# Shaping an antibody against a Bradyrhizobium DUF6894 protein

A single phenylalanine is the only aromatic residue in a site made of strands, helix and a little loop. It belongs to our target, a DUF6894 domain-containing protein from Bradyrhizobium, or possibly just one domain of that protein.

Target sequence: MRRYHFDLVDTNSVTDAGGALLADDDQARNVARDLAQEVRETRPQLVGRGYGISVRAANGAEVFRVEIDPKKENGR

Starting antibody Fv: VH: EVQLQESGPSLVKPSQTLSLTCSVTGDSITSGYWSWIRKFPGNKLEYMGYIDYDGDTYYHPSLKSRISITRDTSKNQYYLQLNSVTTEDTATYYCARGSTDYWGQGTSVTVSS VL: DIVLTQSPATLSVTPGDSVSLSCRASQSVGEKLHWYQQKSHESPRLLIKYAYLDMSGIPSRFSGSGSGTDFTLSINSVETEDFGMYFCQQSSNKPLTFGGGTKLEIK

Computed backbone of the complex, before any changes:
Amino acid sequence: MRRYHFDLVDTNSVTDAGGALLADDDQARNVARDLAQEVRETRPQLVGRGYGISVRAANGAEVFRVEIDPKKENGR
Amino acid sequence: EVQLQESGPSLVKPSQTLSLTCSVTGDSITSGYWSWIRKFPGNKLEYMGYIDYDGDTYYHPSLKSRISITRDTSKNQYYLQLNSVTTEDTATYYCARGSTDYWGQGTSVTVSS
Amino acid sequence: DIVLTQSPATLSVTPGDSVSLSCRASQSVGEKLHWYQQKSHESPRLLIKYAYLDMSGIPSRFSGSGSGTDFTLSINSVETEDFGMYFCQQSSNKPLTFGGGTKLEIK
């Protein structure tokens, strides 16, 4: 189990979106996709403005990022 | 900080209309979804419905014939109207931001003769 | 409608105990299961969303696990401020539904 941290980010800001103890990077990516979908559904005014979900490991390093705008992988 | 505050009557007679107001500060009701939720005696919670950023609504099917959720964007307020109430509508009513991460303090409504 | 069954209905513990609260869905909700705390005379507070994600400002002693139909909220070393009601809620299907709650009370 590994600790992951999730932030809603754009060019100039970071907003804490939570943390979770997860099995691996694949599970963390699924959580980030769920968060990105939630942002698109509940805050559509943020779509198209370069927002993403930054996923960080316990050492603070970003391991990957899920864009809230990339529609190809999320089916919309 | 986002804050929501319910207001309205605490007592409504059967067959009348319950009308509640949610006043929102710290966020715009033209962004996202804005919900009404109620808690019955006995701690049962029911998600009643929402109004979204475009003014479109969703209602719980059991309430659809008598519920209306509306808004006034100039006041940053949204409203619950529940028609033809019975004693079974006695509950604490909450407004909440759509992801339900911010809730109002709740308002207790009793439906009684 | 998706029915969420929470167990136990009441859980009596001493501060310092570690506990697990269960939520079982009548059909799969994937990971779209959320946990709320409601203390006496307060509004519900979102603790965990998407089964695992602890919200900002929530003490680290709270954690969520599960997927599909079986979900758990764990509280490691219960503190006196933790007593109250705990609800699960699903957002997979409309209507959105809540569980019946678990009361966490002092032994």

Structures and outcomes here are all computed, not measured, and each effect reflects how a modelled interface is judged. Antibody residues carry H: (heavy) or L: (light) and are numbered sequentially along each chain; target residues have no prefix. Each variant is built on, and compared with, the best design so far: the incumbent.

## H:p.Tyr33Val and L:p.Asp54Leu

Could these changes weaken the interaction with the target?

Result: Unlikely; they should strengthen it, and this variant becomes the incumbent. The starting antibody has no reliable placement on the target. Now H:Val33 in CDR-H1 rests against helical Thr42, and L:Leu54 in CDR-L2 forms a backbone-to-backbone hydrogen bond with strand residue Gly19. That bond needs no particular side chain, and neither change can be credited alone.

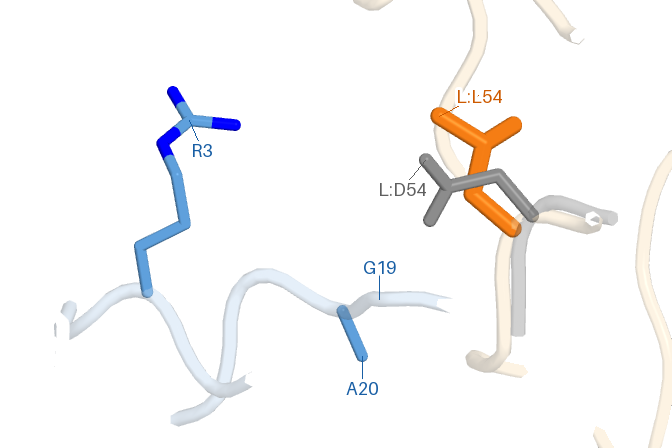
L:p.Asp54Leu near Arg3, Gly19 and Ala20, with the old side chain gray, the new one orange and target residues blue. These views use one predicted model apiece and draw its polar contacts as dashes; the discussion ignores those that don't recur across predictions.

## L:p.Tyr50Trp, L:p.Tyr52Arg and L:p.Leu53Gln

Does this variant gain or lose affinity compared with the incumbent?

Result: It is predicted to lose a great deal, and no dependable pose remains. In the incumbent, L:Tyr50 lies against Asp34 and Leu35, hydrogen bonding to Glu38 and the Asp34 backbone. L:Tyr52 covers Leu22 and hydrogen bonds to Gln27. L:Leu53 nestles among Phe6, Gly18, Gly19, Val31 and Leu35. Added bulk, charge or polarity could each spoil this close CDR-L2 fit.

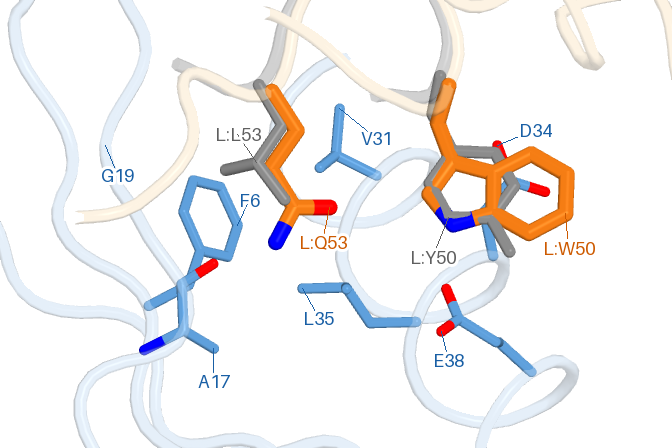
L:p.Tyr50Trp and L:p.Leu53Gln overlaid on the incumbent's pose, near Phe6, Asp34, Leu35 and Glu38.

## H:p.Val33Ile, H:p.Ser99Ala and L:p.Glu31Met

True or false: these changes make the antibody a weaker binder.

Result: False; predicted binding barely shifts, so the incumbent stays. H:Ile33 meets Thr42 as valine does, and H:Ala99 grazes Glu38 as serine does. L:Met31 removes a negative charge near Asp34 but only brushes the helix, with no evident benefit.

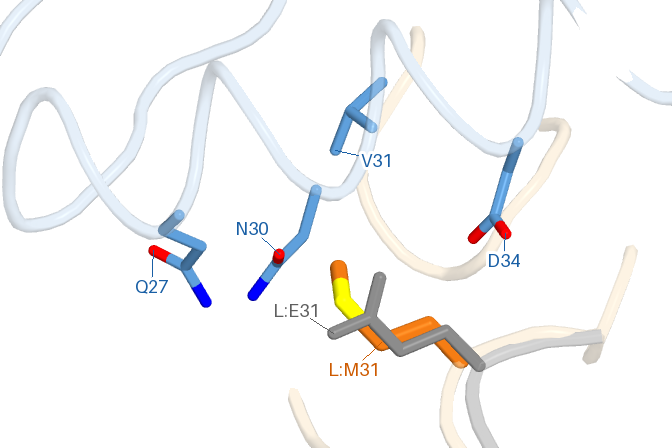
L:p.Glu31Met beside Gln27, Asn30, Val31 and Asp34.

## H:p.Gly98Met and H:p.Ser99Pro

Could this pair in CDR-H3 weaken the interaction?

Result: Unlikely; it should strengthen it greatly, and both changes are kept. H:Met98 just reaches Thr42, where glycine has no lasting contact. H:Pro99 settles against Glu38, which serine only skims. Losing a glycine and gaining a proline may also stiffen the loop in a useful shape.

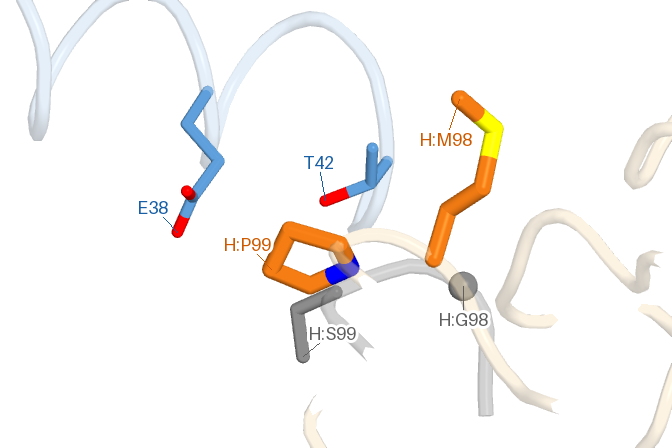
H:p.Ser99Pro and H:p.Gly98Met near Glu38 and Thr42.

## H:p.Ser31Asp and H:p.Asp54Gly

Does this variant gain or lose affinity?

Result: Neither; modelled affinity is conserved, and the incumbent stands. H:Asp31 still leans on Gln45 but lacks the hydrogen bond from the serine's backbone to Arg43. H:54, in CDR-H2, makes no stable target contact with either residue.

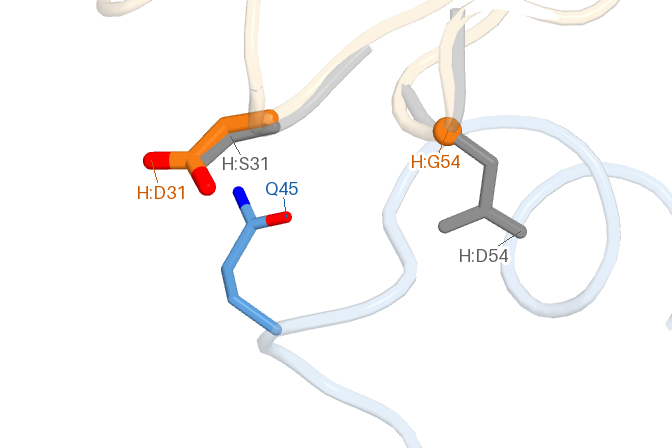
H:p.Ser31Asp and H:p.Asp54Gly, shown with Gln45.

## L:p.Tyr52Leu and L:p.Leu54Asp

True or false: these changes weaken binding.

Result: True; predicted binding is much weaker. L:Leu52 keeps Leu22 but loses both packing and hydrogen bonding with Gln27. L:Asp54 retains the Gly19 backbone bond and adds packing there, a salt bridge to Arg3 and a hydrogen bond to the Ala20 backbone. Those additions fail to rescue the variant, which hints that the tyrosine matters more.

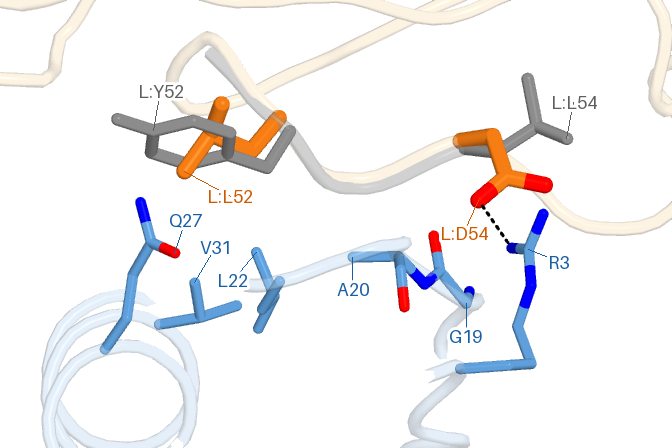
L:p.Tyr52Leu and L:p.Leu54Asp near Arg3, Gly19, Leu22 and Gln27.

## L:p.Tyr50Gln, L:p.Leu53Met and L:p.Leu54Gly

Could these changes weaken the interaction?

Result: Yes, they likely weaken it. L:Gln50 still hydrogen bonds to Glu38 but no longer packs against it. L:Met53 keeps Phe6, Gly18 and Gly19 while losing Val31 and Leu35. L:Gly54 preserves the backbone bond, so a looser fit against the helix is a plausible cause.

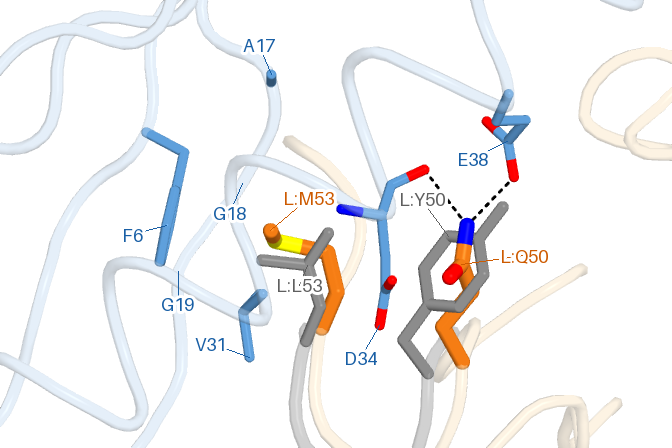
L:p.Leu53Met and L:p.Tyr50Gln near Phe6, Val31, Asp34 and Glu38.

## H:p.Gly32Ile and L:p.Tyr52Lys

Does this variant gain or lose affinity?

Result: The prediction is a large loss. H:Ile32 presses against Thr42 and Arg43, where glycine only grazes Thr42. L:Lys52 holds Leu22 but gives up Gln27. A flexible, charged chain probably substitutes poorly for the flat ring, though the added heavy-chain bulk may also cost something.

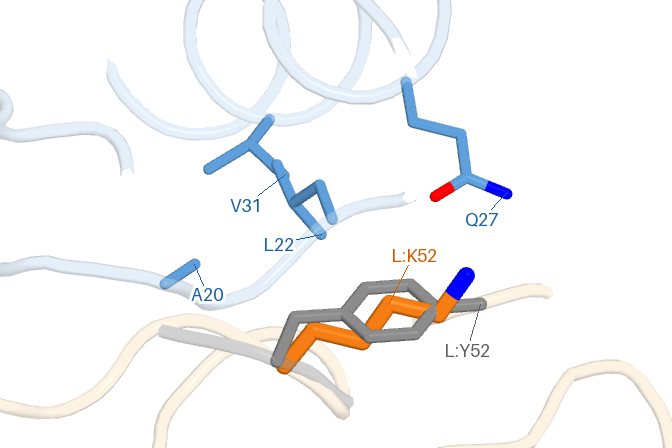
L:p.Tyr52Lys near Ala20, Leu22, Gln27 and Val31.

## L:p.Lys49Arg, L:p.Tyr52Glu and L:p.Leu54Met

True or false: this trio makes a weaker binder.

Result: True; it is expected to be far weaker. At framework position L:49, arginine keeps the Glu38 salt bridge and bonds to the Ala17 backbone, but loses lysine's packing on Glu38. L:Met54 keeps the Gly19 bond. L:Glu52 touches Leu22 without engaging Gln27, so that lost contact is again a suspect.

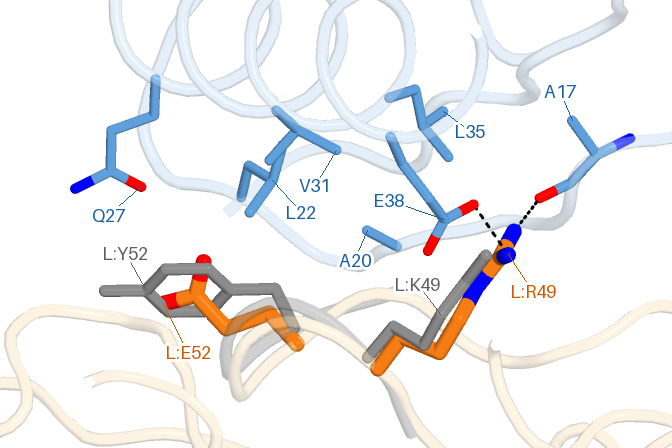
L:p.Tyr52Glu and L:p.Lys49Arg near Ala17, Leu22, Gln27 and Glu38.

## H:p.Val33Ile, H:p.Tyr53Phe and L:p.Leu54Ile

Could these changes weaken the interaction?

Result: Unlikely; it should stay similar, and the incumbent remains. H:Ile33 still meets Thr42, and L:Ile54 still bonds to Gly19 through its backbone. H:Phe53 sits against Pro44 as tyrosine does, suggesting that this contact needs no hydroxyl.

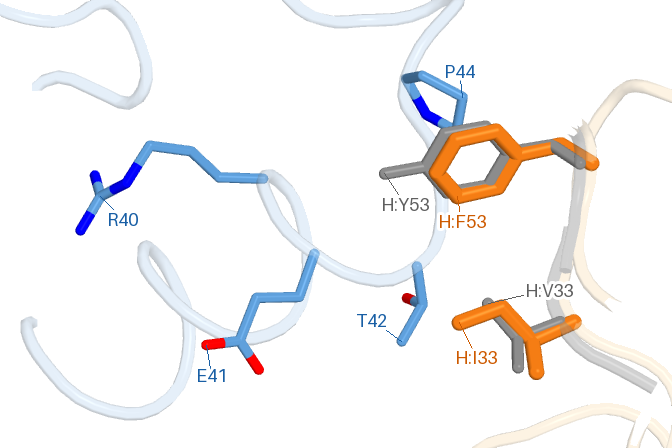
H:p.Tyr53Phe and H:p.Val33Ile near Arg40, Glu41, Thr42 and Pro44.

## L:p.Glu31Ser and L:p.Tyr50Arg

Does this variant gain or lose affinity?

Result: Its computed affinity falls sharply. L:Ser31 trades charge repulsion with Asp34 for a hydrogen bond, and L:Arg50 forms a salt bridge with Glu38. However, the tyrosine's packing on Glu38 disappears, and L:Leu53 slips off Val31. Shape seems to count for more here than matching the helix's negative charge.

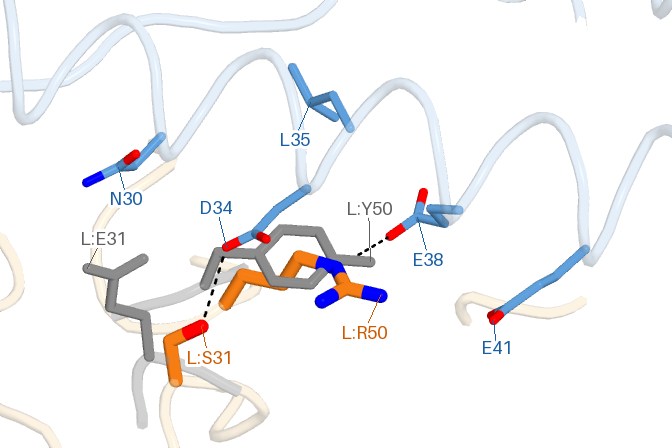
L:p.Tyr50Arg and L:p.Glu31Ser near Asp34, Leu35 and Glu38.

## H:p.Ser31Asp, H:p.Thr100Leu and L:p.Gly30Ser

True or false: these changes weaken binding.

Result: False; predicted binding is stronger, and all three enter the incumbent. H:Asp31 keeps the Gln45 packing, and its backbone now hydrogen bonds to Gln45 as well as Arg43. H:100 and L:30 have no persistent target contact before or after. Because the earlier variant with this aspartate shows no gain, these partners may help indirectly.

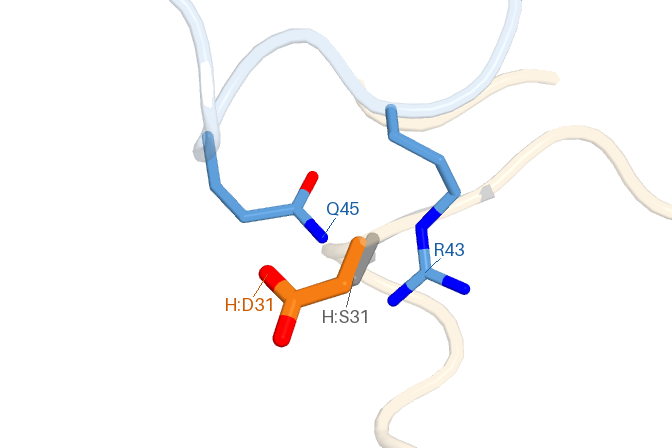
H:p.Ser31Asp beside Arg43 and Gln45.

## H:p.Met98Thr, L:p.Tyr50Val and L:p.Met55Trp

Could these changes weaken the interaction?

Result: Yes, they likely weaken it severely. L:Tyr50 spans Asp34, Leu35 and Glu38, whereas the short valine merely skims Val31 and Asp34 and offers Glu38 no hydrogen bond. L:Glu31 also loses its packing on Asp34, and L:Leu53 loses Val31. H:Thr98 and L:Trp55 keep their predecessors' faint contacts with Thr42 and Ala17 respectively, making the valine the likeliest cause.

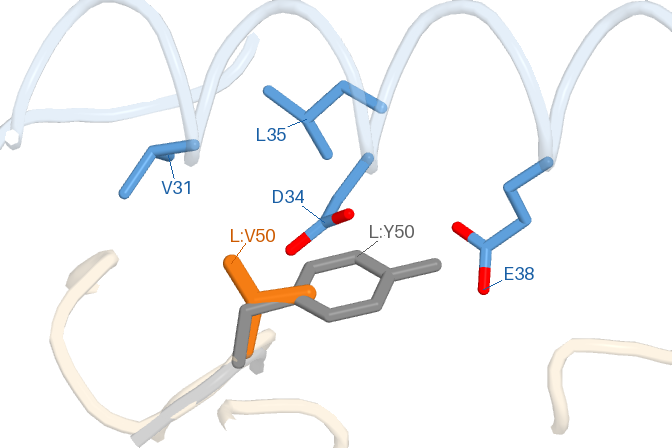
L:p.Tyr50Val facing Val31, Asp34, Leu35 and Glu38.

## H:p.Gly32Pro and L:p.Leu54Pro

Does this variant gain or lose affinity?

Result: It loses predicted affinity. Proline has no backbone NH, and L:Pro54 forfeits the Gly19 hydrogen bond. H:Pro32 grazes Thr42 but no longer Arg43, which also loses its salt bridge with H:Asp27 and its bond with H:Asp31. L:Tyr52 gains Val31, but L:Ser56 loses its hydrogen bond to Asp16. Both loops may be distorted.

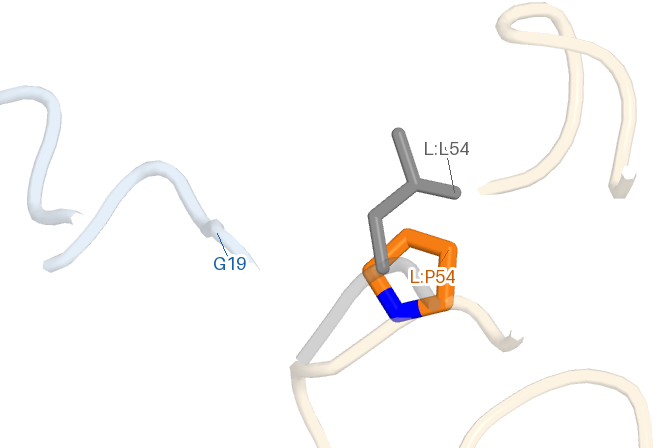
L:p.Leu54Pro beside Gly19.

## L:p.Leu53Glu and L:p.Ser56Arg

True or false: this pair makes a weaker binder.

Result: True; it is modelled as far weaker, with no trustworthy placement. Glutamate at L:53 would bury a charge in the nonpolar patch around Phe6, Val31 and Leu35, which is probably costly. Arginine at L:56 might seem to suit Asp16, but it replaces a small serine that already packs and hydrogen bonds there.

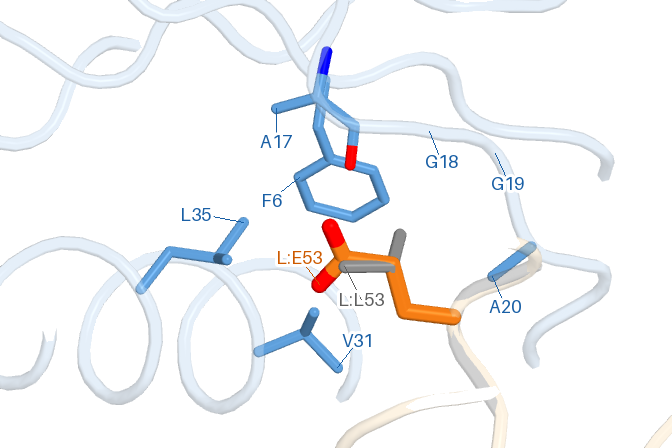
L:p.Leu53Glu overlaid on the incumbent's pose, near Phe6, Gly18, Gly19, Val31 and Leu35.

## H:p.Pro99Glu and L:p.Tyr52Leu

Could these changes weaken the interaction?

Result: Yes, a weaker interaction is expected. H:Glu99 keeps Glu38, packs and hydrogen bonds with Thr42, and forms a salt bridge with Arg43. H:Met98 also closes on Thr42. Yet L:Tyr50 loses its packing on Glu38, and L:Leu52, though touching Leu22 and Gln27, cannot supply the hydrogen bond. These losses, or that of proline's rigidity, may outweigh the gains.

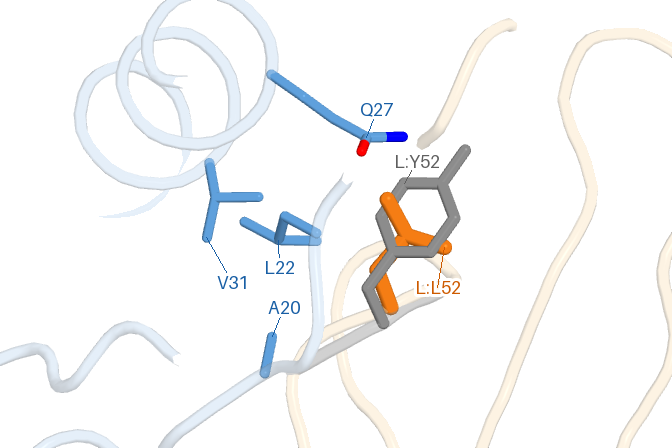
L:p.Tyr52Leu near Ala20, Leu22, Gln27 and Val31.

## H:p.Val33Gln and L:p.Tyr52Met

Does this variant gain or lose affinity?

Result: It is predicted to lose affinity. Polar H:Gln33 only brushes Glu41 and Thr42, giving up valine's snug contact. L:Met52 packs against Leu22 and Gln27 without the hydrogen bond, again suggesting that nonpolar contact alone cannot replace this tyrosine.

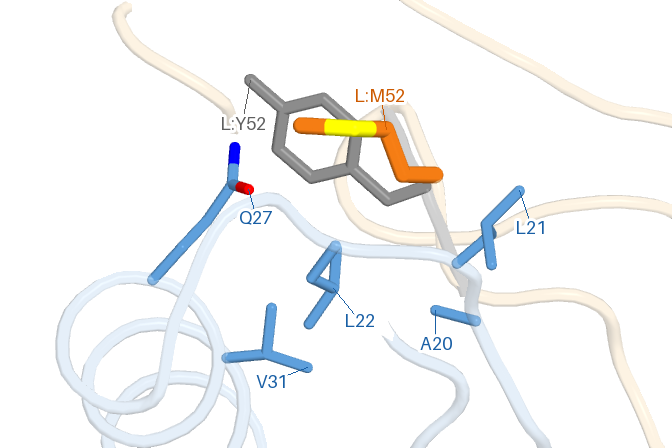
L:p.Tyr52Met near Leu21, Leu22, Gln27 and Val31.

## H:p.Asp31Thr and L:p.Lys49Arg

True or false: these changes weaken binding.

Result: True; computed binding is weaker. H:Thr31 stays against Gln45 but loses the backbone bonds to Arg43 and Gln45. L:Arg49 again keeps the Glu38 salt bridge without lysine's packing. Either loss could contribute.

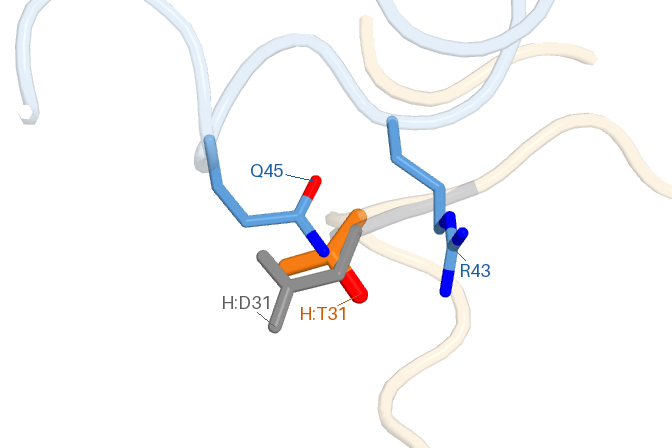
H:p.Asp31Thr beside Arg43 and Gln45.

## The final design

The best design is the variant that adds H:p.Ser31Asp, H:p.Thr100Leu and L:p.Gly30Ser to the earlier H:p.Tyr33Val, L:p.Asp54Leu, H:p.Gly98Met and H:p.Ser99Pro. It has a confidently modelled interface and is predicted to bind far better than the start.

Final sequences: VH: EVQLQESGPSLVKPSQTLSLTCSVTGDSITDGVWSWIRKFPGNKLEYMGYIDYDGDTYYHPSLKSRISITRDTSKNQYYLQLNSVTTEDTATYYCARMPLDYWGQGTSVTVSS VL: DIVLTQSPATLSVTPGDSVSLSCRASQSVSEKLHWYQQKSHESPRLLIKYAYLLMSGIPSRFSGSGSGTDFTLSINSVETEDFGMYFCQQSSNKPLTFGGGTKLEIK

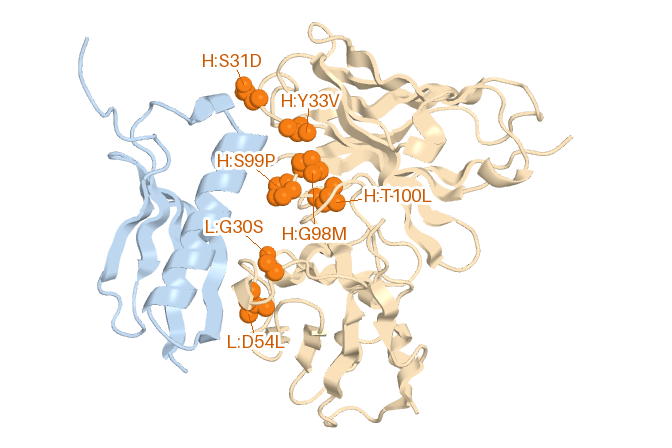
The whole final complex, with the target pale blue, the antibody pale orange and side chains that differ from the start as orange spheres.

## What this target wants

Every variant combines changes, so these preferences are inferences. The predictions favor an interface centered on CDR-L2: leucine at L:53 for the Phe6, Val31 and Leu35 patch, tyrosine at L:50 to cover the helix and bond to Glu38, and tyrosine at L:52 to cover Leu22 and bond to Gln27. Beside them, L:Lys49 pairs with Glu38 and L:Ser56 with Asp16. L:54 needs a backbone able to bond with Gly19; leucine and isoleucine both serve.

On the heavy chain, the predictions favor valine or isoleucine at H:33 against Thr42, an aromatic ring at H:53 against Pro44, and H:Met98 with H:Pro99 near Thr42 and Glu38. H:Asp27 and the backbone of H:Asp31 hold Arg43, with the latter also reaching Gln45.

They disfavor charged or polar residues at L:53, replacing either CDR-L2 tyrosine, proline at L:54, replacing H:Gly32, and trading close packing for extra salt bridges.